# A nanobody against ribosomal protein S12p methylthiotransferase

The target is ribosomal protein S12p methylthiotransferase from Pseudomonadota, represented by what may be a single domain. The site spans several strands and loops, where acidic side chains mingle with aromatic ones.

Target sequence: MPEEVKEERWNRFMQLQQQISAERLQEKVGREILVLVDEVDEEGAIGRSMADAPEIDGAVYLNGETRVKPGDVVRVKVEHADEYDLWGTRV

Starting nanobody: QVQLQESGGGLVQPGGSLRLSCAASGDIIEINSMGWYRQAPGHQRELVAVKEMFRSPDYTESVKGRFTISRDNARKMVYLQMNSLKPEDTAVYYCNAKITVLAGGRVERDDYWGQGTQVTVSS

Here is the predicted structure of the unmutated complex.
Amino acid sequence: MPEEVKEERWNRFMQLQQQISAERLQEKVGREILVLVDEVDEEGAIGRSMADAPEIDGAVYLNGETRVKPGDVVRVKVEHADEYDLWGTRV
Amino acid sequence: QVQLQESGGGLVQPGGSLRLSCAASGDIIEINSMGWYRQAPGHQRELVAVKEMFRSPDYTESVKGRFTISRDNARKMVYLQMNSLKPEDTAVYYCNAKITVLAGGRVERDDYWGQGTQVTVSS
């Protein structure tokens, strides 16, 4: 198979996967999920979803949340989403 | 709608200090990185310092140990403390930020630049 055809097929596949992922993550906006905190610094925290939202493959960003520790599990209201990541506020 | 505003530039003697500030304003979801570039006449714009979320600050070699970048995420500010200034530090300093915004109902990530502030190190 020509290299250009392989690259075109891969690009179309990746675009479809991005669209499906974006639609699934947008469904989370406005909902609460459990987040396992991975890192915290002076800008905020970043974590990952738990068993209640296992389809989230990317990060969950908690901007301005500095009073948590790695390993904490916190409840987060989802405010924004892109194809891979979520942004939210601890509730 | 995002705007970056620098301040704190000026004229200083060799060995002196300055503190640059940059404020980000607008409808911001997240500031992924903030930093400083500089450009002297006849030179390309070069990275000076950057602070990305969850990473240690990074500096160009010529300023390590003399410059310190810091961020105040709550105020959407970045600072560059410049100590032991040398004539070769003379340049226009630009604030740069990679920012996540909500545009037309979509989350987007984009690059933003300030207008620049002049730093002159001279006797």

Numbering is sequential along each chain, not by an antibody scheme. Initially, the binder's CDR1 lies near target Tyr61, His80 and Trp87, CDR2 covers the stretch from Glu39 to Ile46, and CDR3 reaches Trp87 and the acidic loop around Asp82.

All structures and binding effects here are computed, and none has been tested experimentally. Each mutant is built on and compared with the incumbent, the best design so far. Substituted residues always belong to the binder.

## 1. Ile29 to Thr and Met53 to Leu

Ile29 touches target His80 and Trp87, and its backbone hydrogen-bonds to Asn63. Met53 rests against target Glu43. With both substitutions applied, predicted binding is greatly enhanced, and this mutant becomes the incumbent.

The pose shifts: Thr29 only grazes His80, Leu53 meets target Tyr61, and binder Glu52 hydrogen-bonds to that tyrosine. An aromatic ring plausibly suits leucine, though the pair shares the credit.

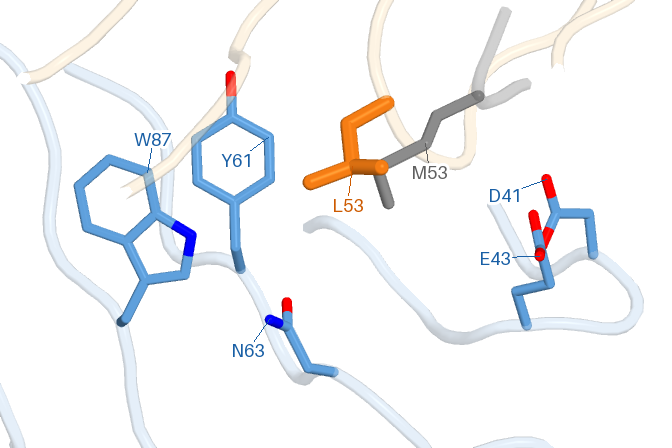
Met53 to Leu near target Glu43 and Tyr61, with the old side chain gray, the new one orange and target residues blue. In every panel, a dashed line is a polar contact in that particular model; the discussion ignores those that don't recur across predictions.

## 2. Thr29 to Ile and Lys98 to Asp

Thr29 grazes target His80, while Lys98 has no lasting target contact. Together the substitutions badly hurt predicted binding.

No reliable pose emerges. Aspartate adds negative charge against an acidic target, but either change could be responsible.

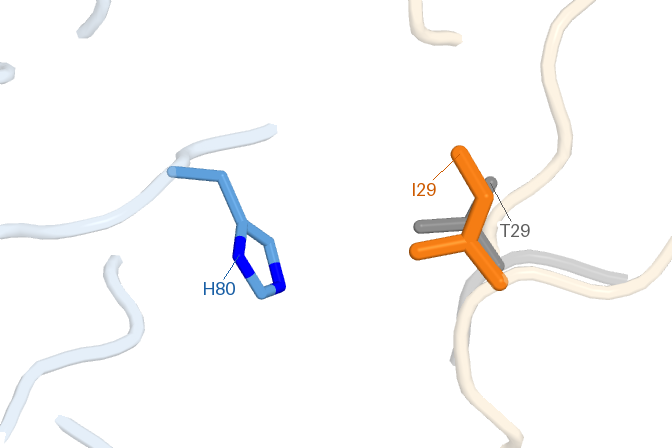
Thr29 to Ile beside target His80, overlaid on the incumbent's pose.

## 3. Glu30 to Gln

Glu30 lies against target His80 and Trp87, hydrogen-bonding to both. The computed effect on target engagement is a large reduction.

The mutant cannot be placed with confidence. Glutamine is nearly the same shape, so the carboxylate's charge or its ability to accept hydrogen bonds probably matters.

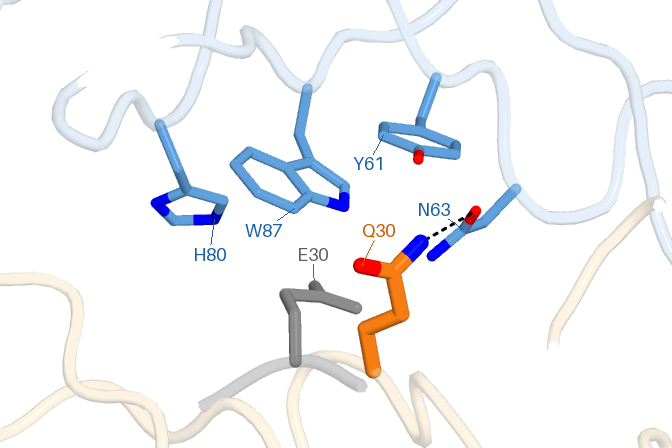
Glu30 to Gln near target Asn63, His80 and Trp87.

## 4. Thr29 to Ile

Thr29, in light contact with target His80, now reverts alone. This mutant falls far short of the incumbent in predicted binding.

Its pose is uncertain, so the reversion could account for mutant 2. Isoleucine was accommodated alongside Met53, suggesting that the shifted pose needs something smaller or more polar. The faint contact itself explains little.

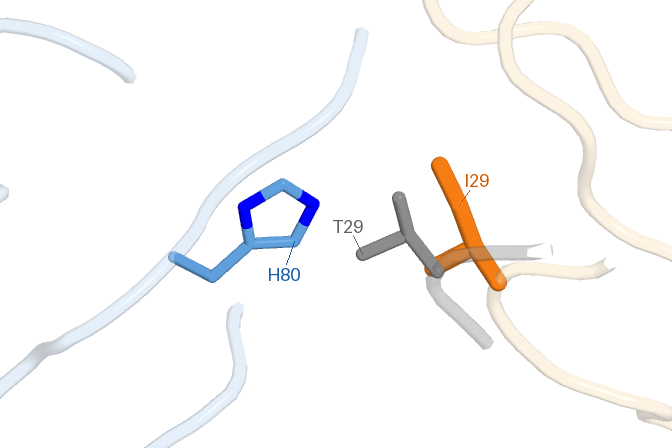
Thr29 to Ile next to target His80.

## 5. Val107 to Tyr

Val107, in CDR3, touches target Asp82. The substitution appears to leave modelled affinity much higher, and Tyr107 joins the incumbent.

Tyrosine keeps the Asp82 contact and also reaches target His80. Its ring probably covers surface that valine is too short to bury.

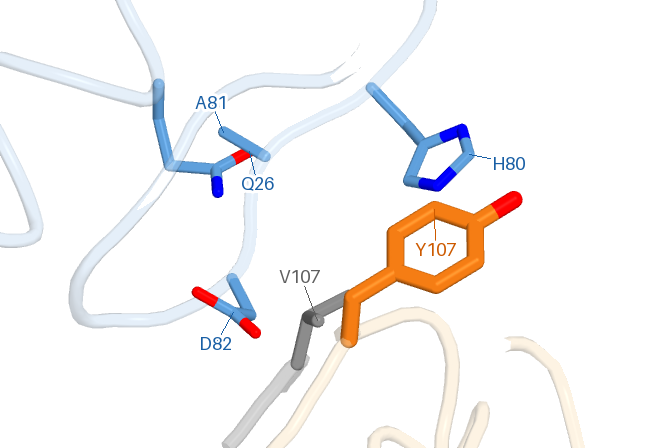
Val107 to Tyr near target His80, Ala81 and Asp82.

## 6. Leu53 to Phe and Phe54 to Leu

Leu53 contacts target Tyr61. Phe54 nestles among target Asp41, Glu43, Gly44, Ala45, Ile46, Tyr61, Leu62 and Asn63. With these side chains exchanged, binding is predicted to drop sharply.

No dependable pose results. The composition is unchanged, so the placement of the ring seems to matter more than overall hydrophobicity.

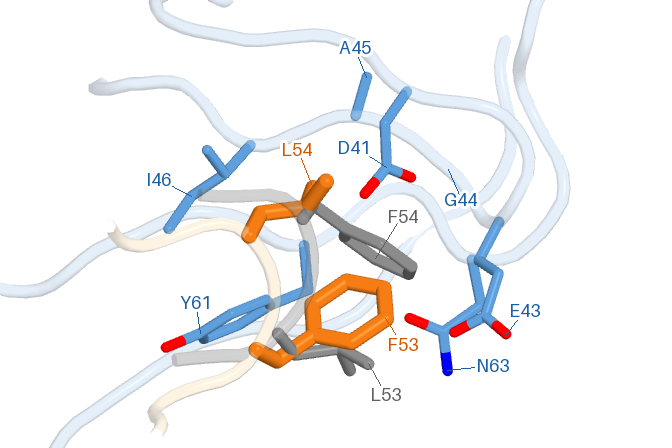
Leu53 to Phe and Phe54 to Leu near target Gly44, Ile46 and Tyr61.

## 7. Glu30 to Trp and Phe54 to His

In the incumbent, Glu30 hydrogen-bonds to target Asn63 and touches Trp87, while Phe54 occupies the patch between Asp41 and Tyr61. The pair hurts predicted binding.

Trp30 lies against His80 and Trp87 without the hydrogen bond. His54 bonds to Asp41 and Asn63 but leaves Tyr61 and Leu62, and binder Arg109 loses its salt bridge to target Asp82. The new contacts apparently fail to repay these losses.

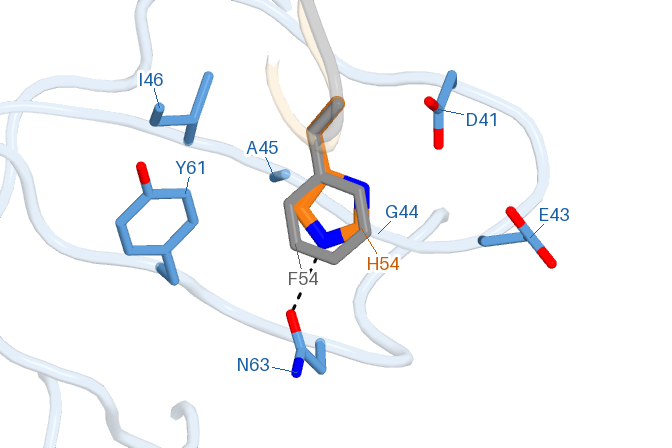
Phe54 to His among target Asp41, Ile46, Tyr61 and Asn63.

## 8. Leu53 to Tyr and Ser56 to Asn

Leu53 sits against target Tyr61, and the Ser56 backbone hydrogen-bonds to target Glu39. Modelled engagement is greatly reduced relative to the incumbent.

The pose is unresolved. As in mutant 6, a ring at position 53 may be too bulky, but neither mutant tests that alone.

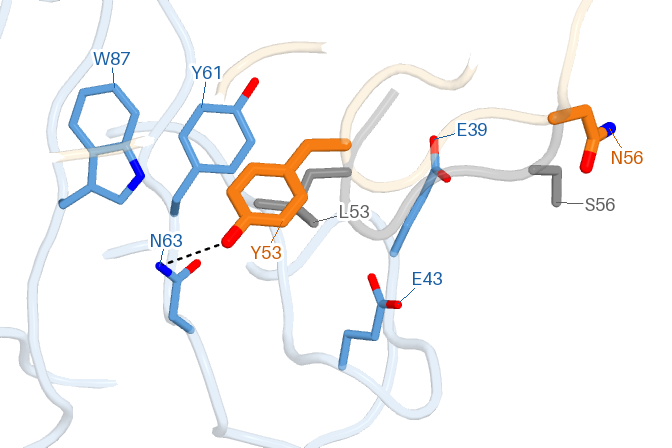
Leu53 to Tyr and Ser56 to Asn near target Glu39 and Tyr61.

## 9. Asn32 to Ile and Tyr107 to His

Asn32 touches target Trp87, and Tyr107 contacts His80 and Asp82. This mutant roughly matches the incumbent in predicted binding and is not kept.

Both new residues retain their predecessors' partners. Barring effects that cancel, a smaller ring seems adequate at 107 and a nonpolar side chain acceptable at 32.

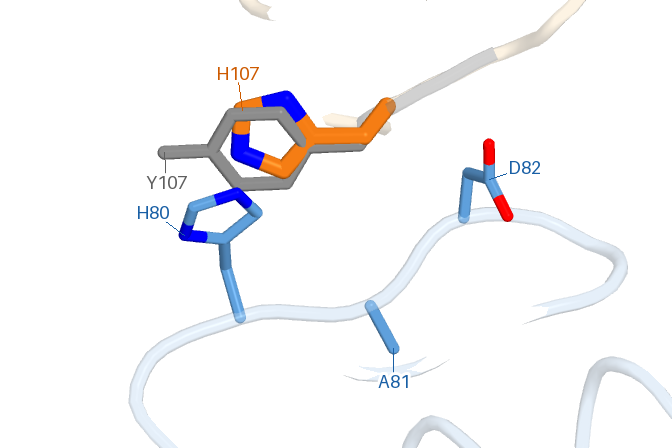
Tyr107 to His beside target His80, Ala81 and Asp82.

## 10. Glu30 to Val and Lys51 to Val

Glu30 meets target Asn63 and Trp87, while Lys51 forms a salt bridge with target Asp41. The substitutions leave expected affinity far lower.

No trustworthy pose is found. Valine can supply neither the hydrogen bond nor the salt bridge, and either loss may contribute.

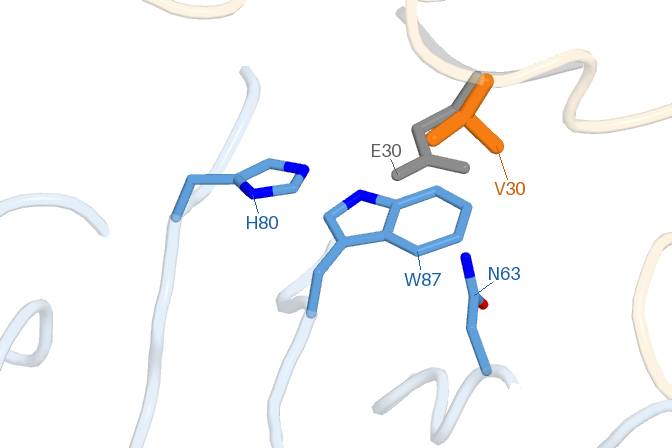
Glu30 to Val near target Asn63, His80 and Trp87, overlaid on the incumbent's pose.

## 11. Phe54 to Leu and Arg109 to Asp

Phe54 covers the patch around target Gly44. Arg109 forms salt bridges with target Asp82 and Asp85, touches Tyr84, and hydrogen-bonds to Glu83 through its backbone. With both changed, predicted binding is severely reduced.

The model settles on no clear pose. Asp109 would presumably repel the acidic loop, although the missing ring at 54 confounds that reading.

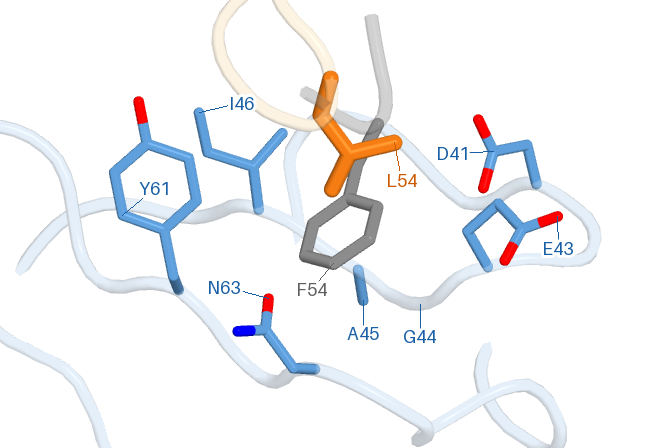
Phe54 to Leu among target Gly44, Ala45, Ile46 and Tyr61.

## 12. Asn32 to Asp and Gly104 to Asn

Asn32 rests on target Trp87, and Gly104 makes no persistent target contact. This combination does major harm to computed binding.

Asp32 still touches Trp87 but sits close to target Asp82 and Asp85, and binder Arg109 loses its salt bridge to Asp82. Charge repulsion is the likely cause. Asn104 finds no steady partner, though it might alter the loop.

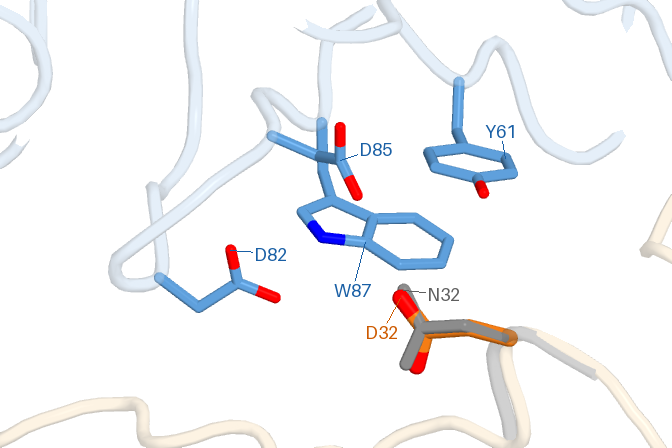
Asn32 to Asp near target Asp82, Asp85 and Trp87.

## 13. Asn32 to Val and Phe54 to Ser

Asn32 contacts target Trp87, while Phe54 spans the surface from Asp41 to Asn63. The predicted effect is weaker engagement than the incumbent's.

Val32 keeps Trp87. Ser54 hydrogen-bonds to the backbone of target Gly44 and Ala45 but covers only Ala45 and Ile46, and binder Arg55 loses its salt bridge to target Asp38. The shrunken footprint probably outweighs the new bonds.

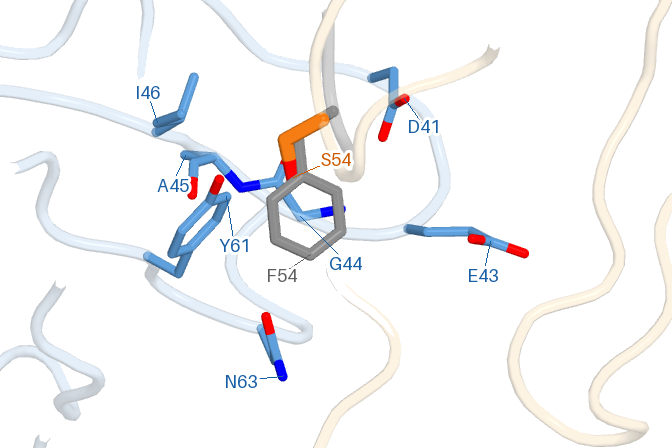
Phe54 to Ser beside target Gly44, Ala45 and Ile46.

## 14. Asn32 to Ala

Asn32, which leans on target Trp87, changes alone. The mutant is about level with the incumbent in modelled binding, so asparagine stays.

Ala32 touches target Tyr61 instead, and binder Glu52 picks up target Ile46. The amide seems dispensable here.

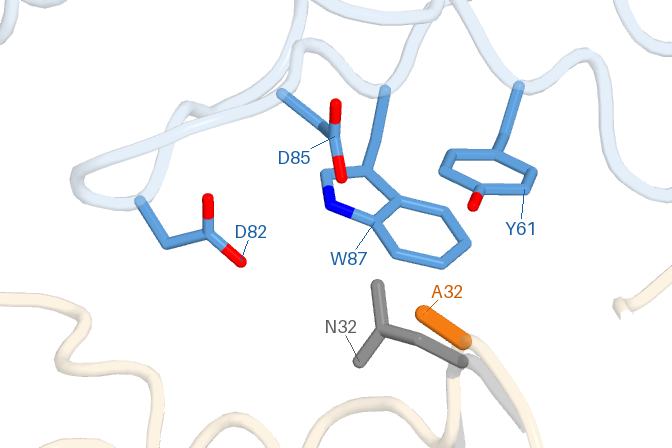
Asn32 to Ala near target Tyr61 and Trp87.

## 15. Tyr107 to Trp and Glu108 to Ser

Tyr107 contacts target His80 and Asp82, while Glu108 only brushes Asp82 and Glu83. The pair leaves predicted affinity higher, and both substitutions enter the incumbent.

Trp107 extends the contact to target Trp87, and Ser108 hydrogen-bonds to Glu83. A larger ring and less negative charge beside the acidic loop could each help, but their contributions cannot be separated.

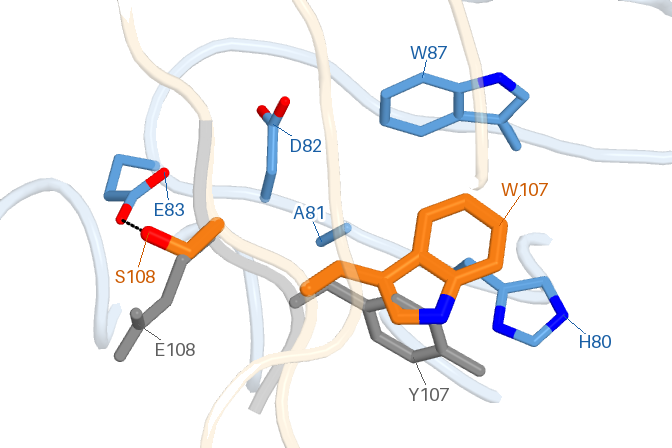
Tyr107 to Trp and Glu108 to Ser near target His80, Asp82, Glu83 and Trp87.

## 16. Phe54 to Leu

Phe54 now touches target Asp41, Glu43 through Ile46, Tyr61 and Asn63. With this single substitution, binding is expected to weaken greatly.

Leu54 stays on the patch but misses Asp41 and Asn63, and binder Arg55 loses its hold on target Asp38 and Glu39. Hydrophobicity alone seems insufficient without the broad, flat ring. This change may also explain much of mutants 6 and 11.

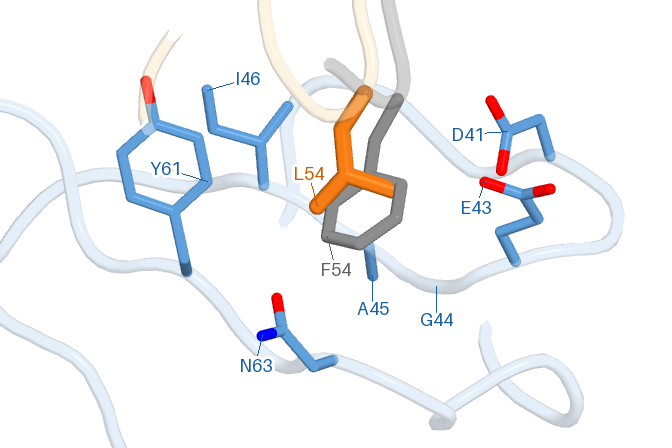
Phe54 to Leu among target Asp41, Ile46, Tyr61 and Asn63.

## 17. Leu53 to Thr

Leu53 lies against target Tyr61. The substitution hurts predicted binding considerably.

Thr53 still touches Tyr61, but binder Asn32 loses a hydrogen bond to it, and binder Thr100 and Trp107 leave target Trp87. Framework Asp72 also approaches the like-charged target Glu43. Leucine may set how the whole nanobody sits.

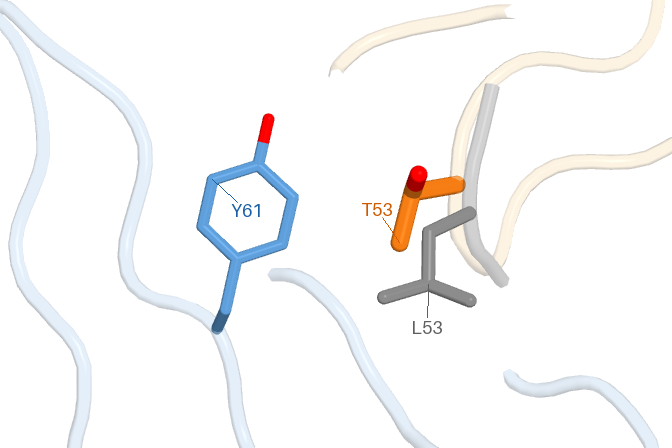
Leu53 to Thr beside target Tyr61.

## 18. Phe54 to His and Thr100 to His

Phe54 fills its patch beside target Tyr61, while Thr100 hydrogen-bonds to target Asp82 and touches Trp87. Computed engagement falls far below the incumbent's.

His100 keeps both partners. His54 again bonds to Asp41 and Asn63 while leaving Tyr61, and binder Ser108 loses its bond to target Glu83. A smaller, polar ring probably suits position 54 poorly, though His100 may share the blame.

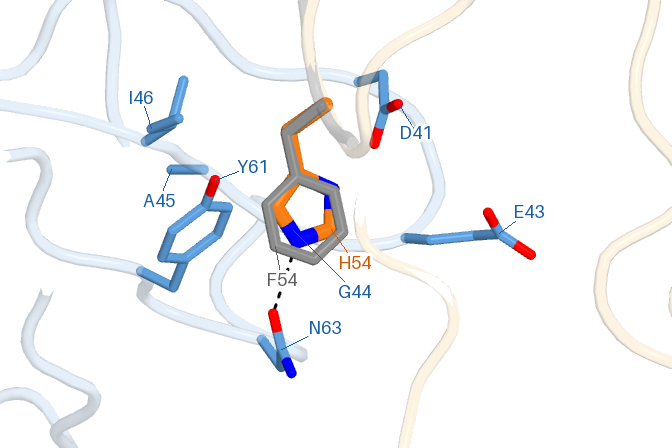
Phe54 to His near target Asp41, Tyr61 and Asn63.

## 19. Phe54 to Val and Ser108 to Gly

Phe54 reaches across to target Tyr61 and Asn63, and Ser108 hydrogen-bonds to target Glu83. This mutant trails the incumbent by a wide margin in predicted binding.

Val54 gains target Glu39 and Val40 but gives up Glu43, Tyr61 and Asn63. Binder Arg55 and Ser56 lose contacts with target Asp38 or Glu39, and Gly108 merely skims the acidic loop. Weakening of both CDRs is plausible.

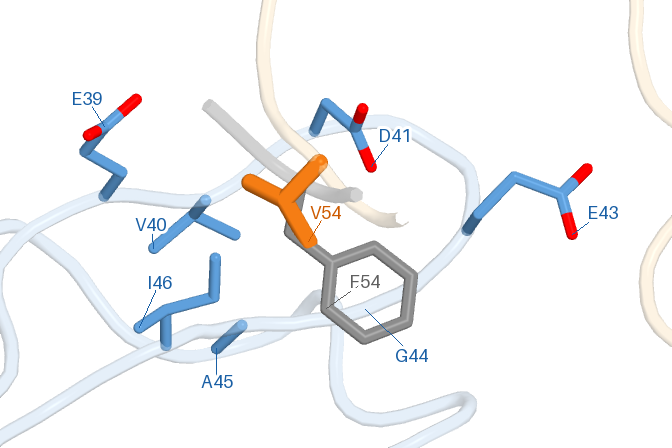
Phe54 to Val near target Glu39, Val40, Asp41 and Ile46.

## What the target favors

The best design is mutant 15, carrying Thr29, Leu53, Trp107 and Ser108. Its interface is confidently modelled, and it is predicted to bind far better than the starting nanobody.

Final sequence: QVQLQESGGGLVQPGGSLRLSCAASGDITEINSMGWYRQAPGHQRELVAVKELFRSPDYTESVKGRFTISRDNARKMVYLQMNSLKPEDTAVYYCNAKITVLAGGRWSRDDYWGQGTQVTVSS

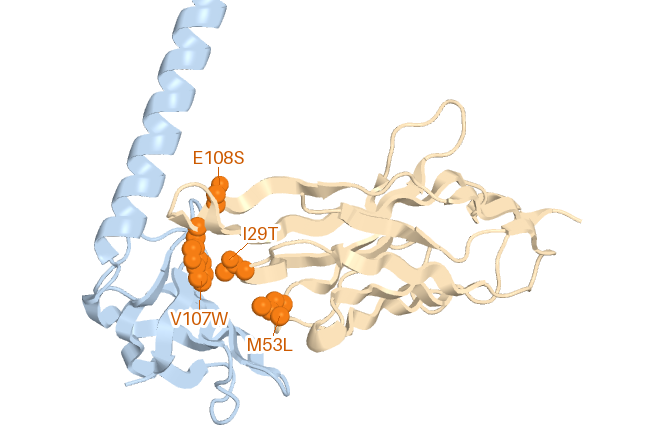
The final complex, with the target pale blue, the binder pale orange and side chains that differ from the start as orange spheres.

In CDR2, the predictions favor Phe54 spread between target Asp41, Ile46, Tyr61 and Asn63, with Leu53 against Tyr61. In CDR1, they favor threonine over isoleucine at 29 in this pose, and Glu30 hydrogen-bonding to target Asn63 and Trp87. Position 32 appears tolerant of small or nonpolar residues. In CDR3, they favor an aromatic ring at 107 over target His80 and Asp82, with tryptophan also reaching Trp87.

The target's acidic residues are met by positive or neutral polar binder side chains: Arg55 and Ser56 around Asp38 and Glu39, Asn73 at Glu43, and Thr100, Ser108 and Arg109 along the loop from Asp82 to Asp85. These roles rest mainly on modelled contacts, since none was varied alone.

The predictions disfavor smaller or more polar residues at 54, threonine at 53 and loss of the carboxylate at 30. On evidence from paired substitutions, they also argue against rings at 53 and new negative charge facing the acidic loop.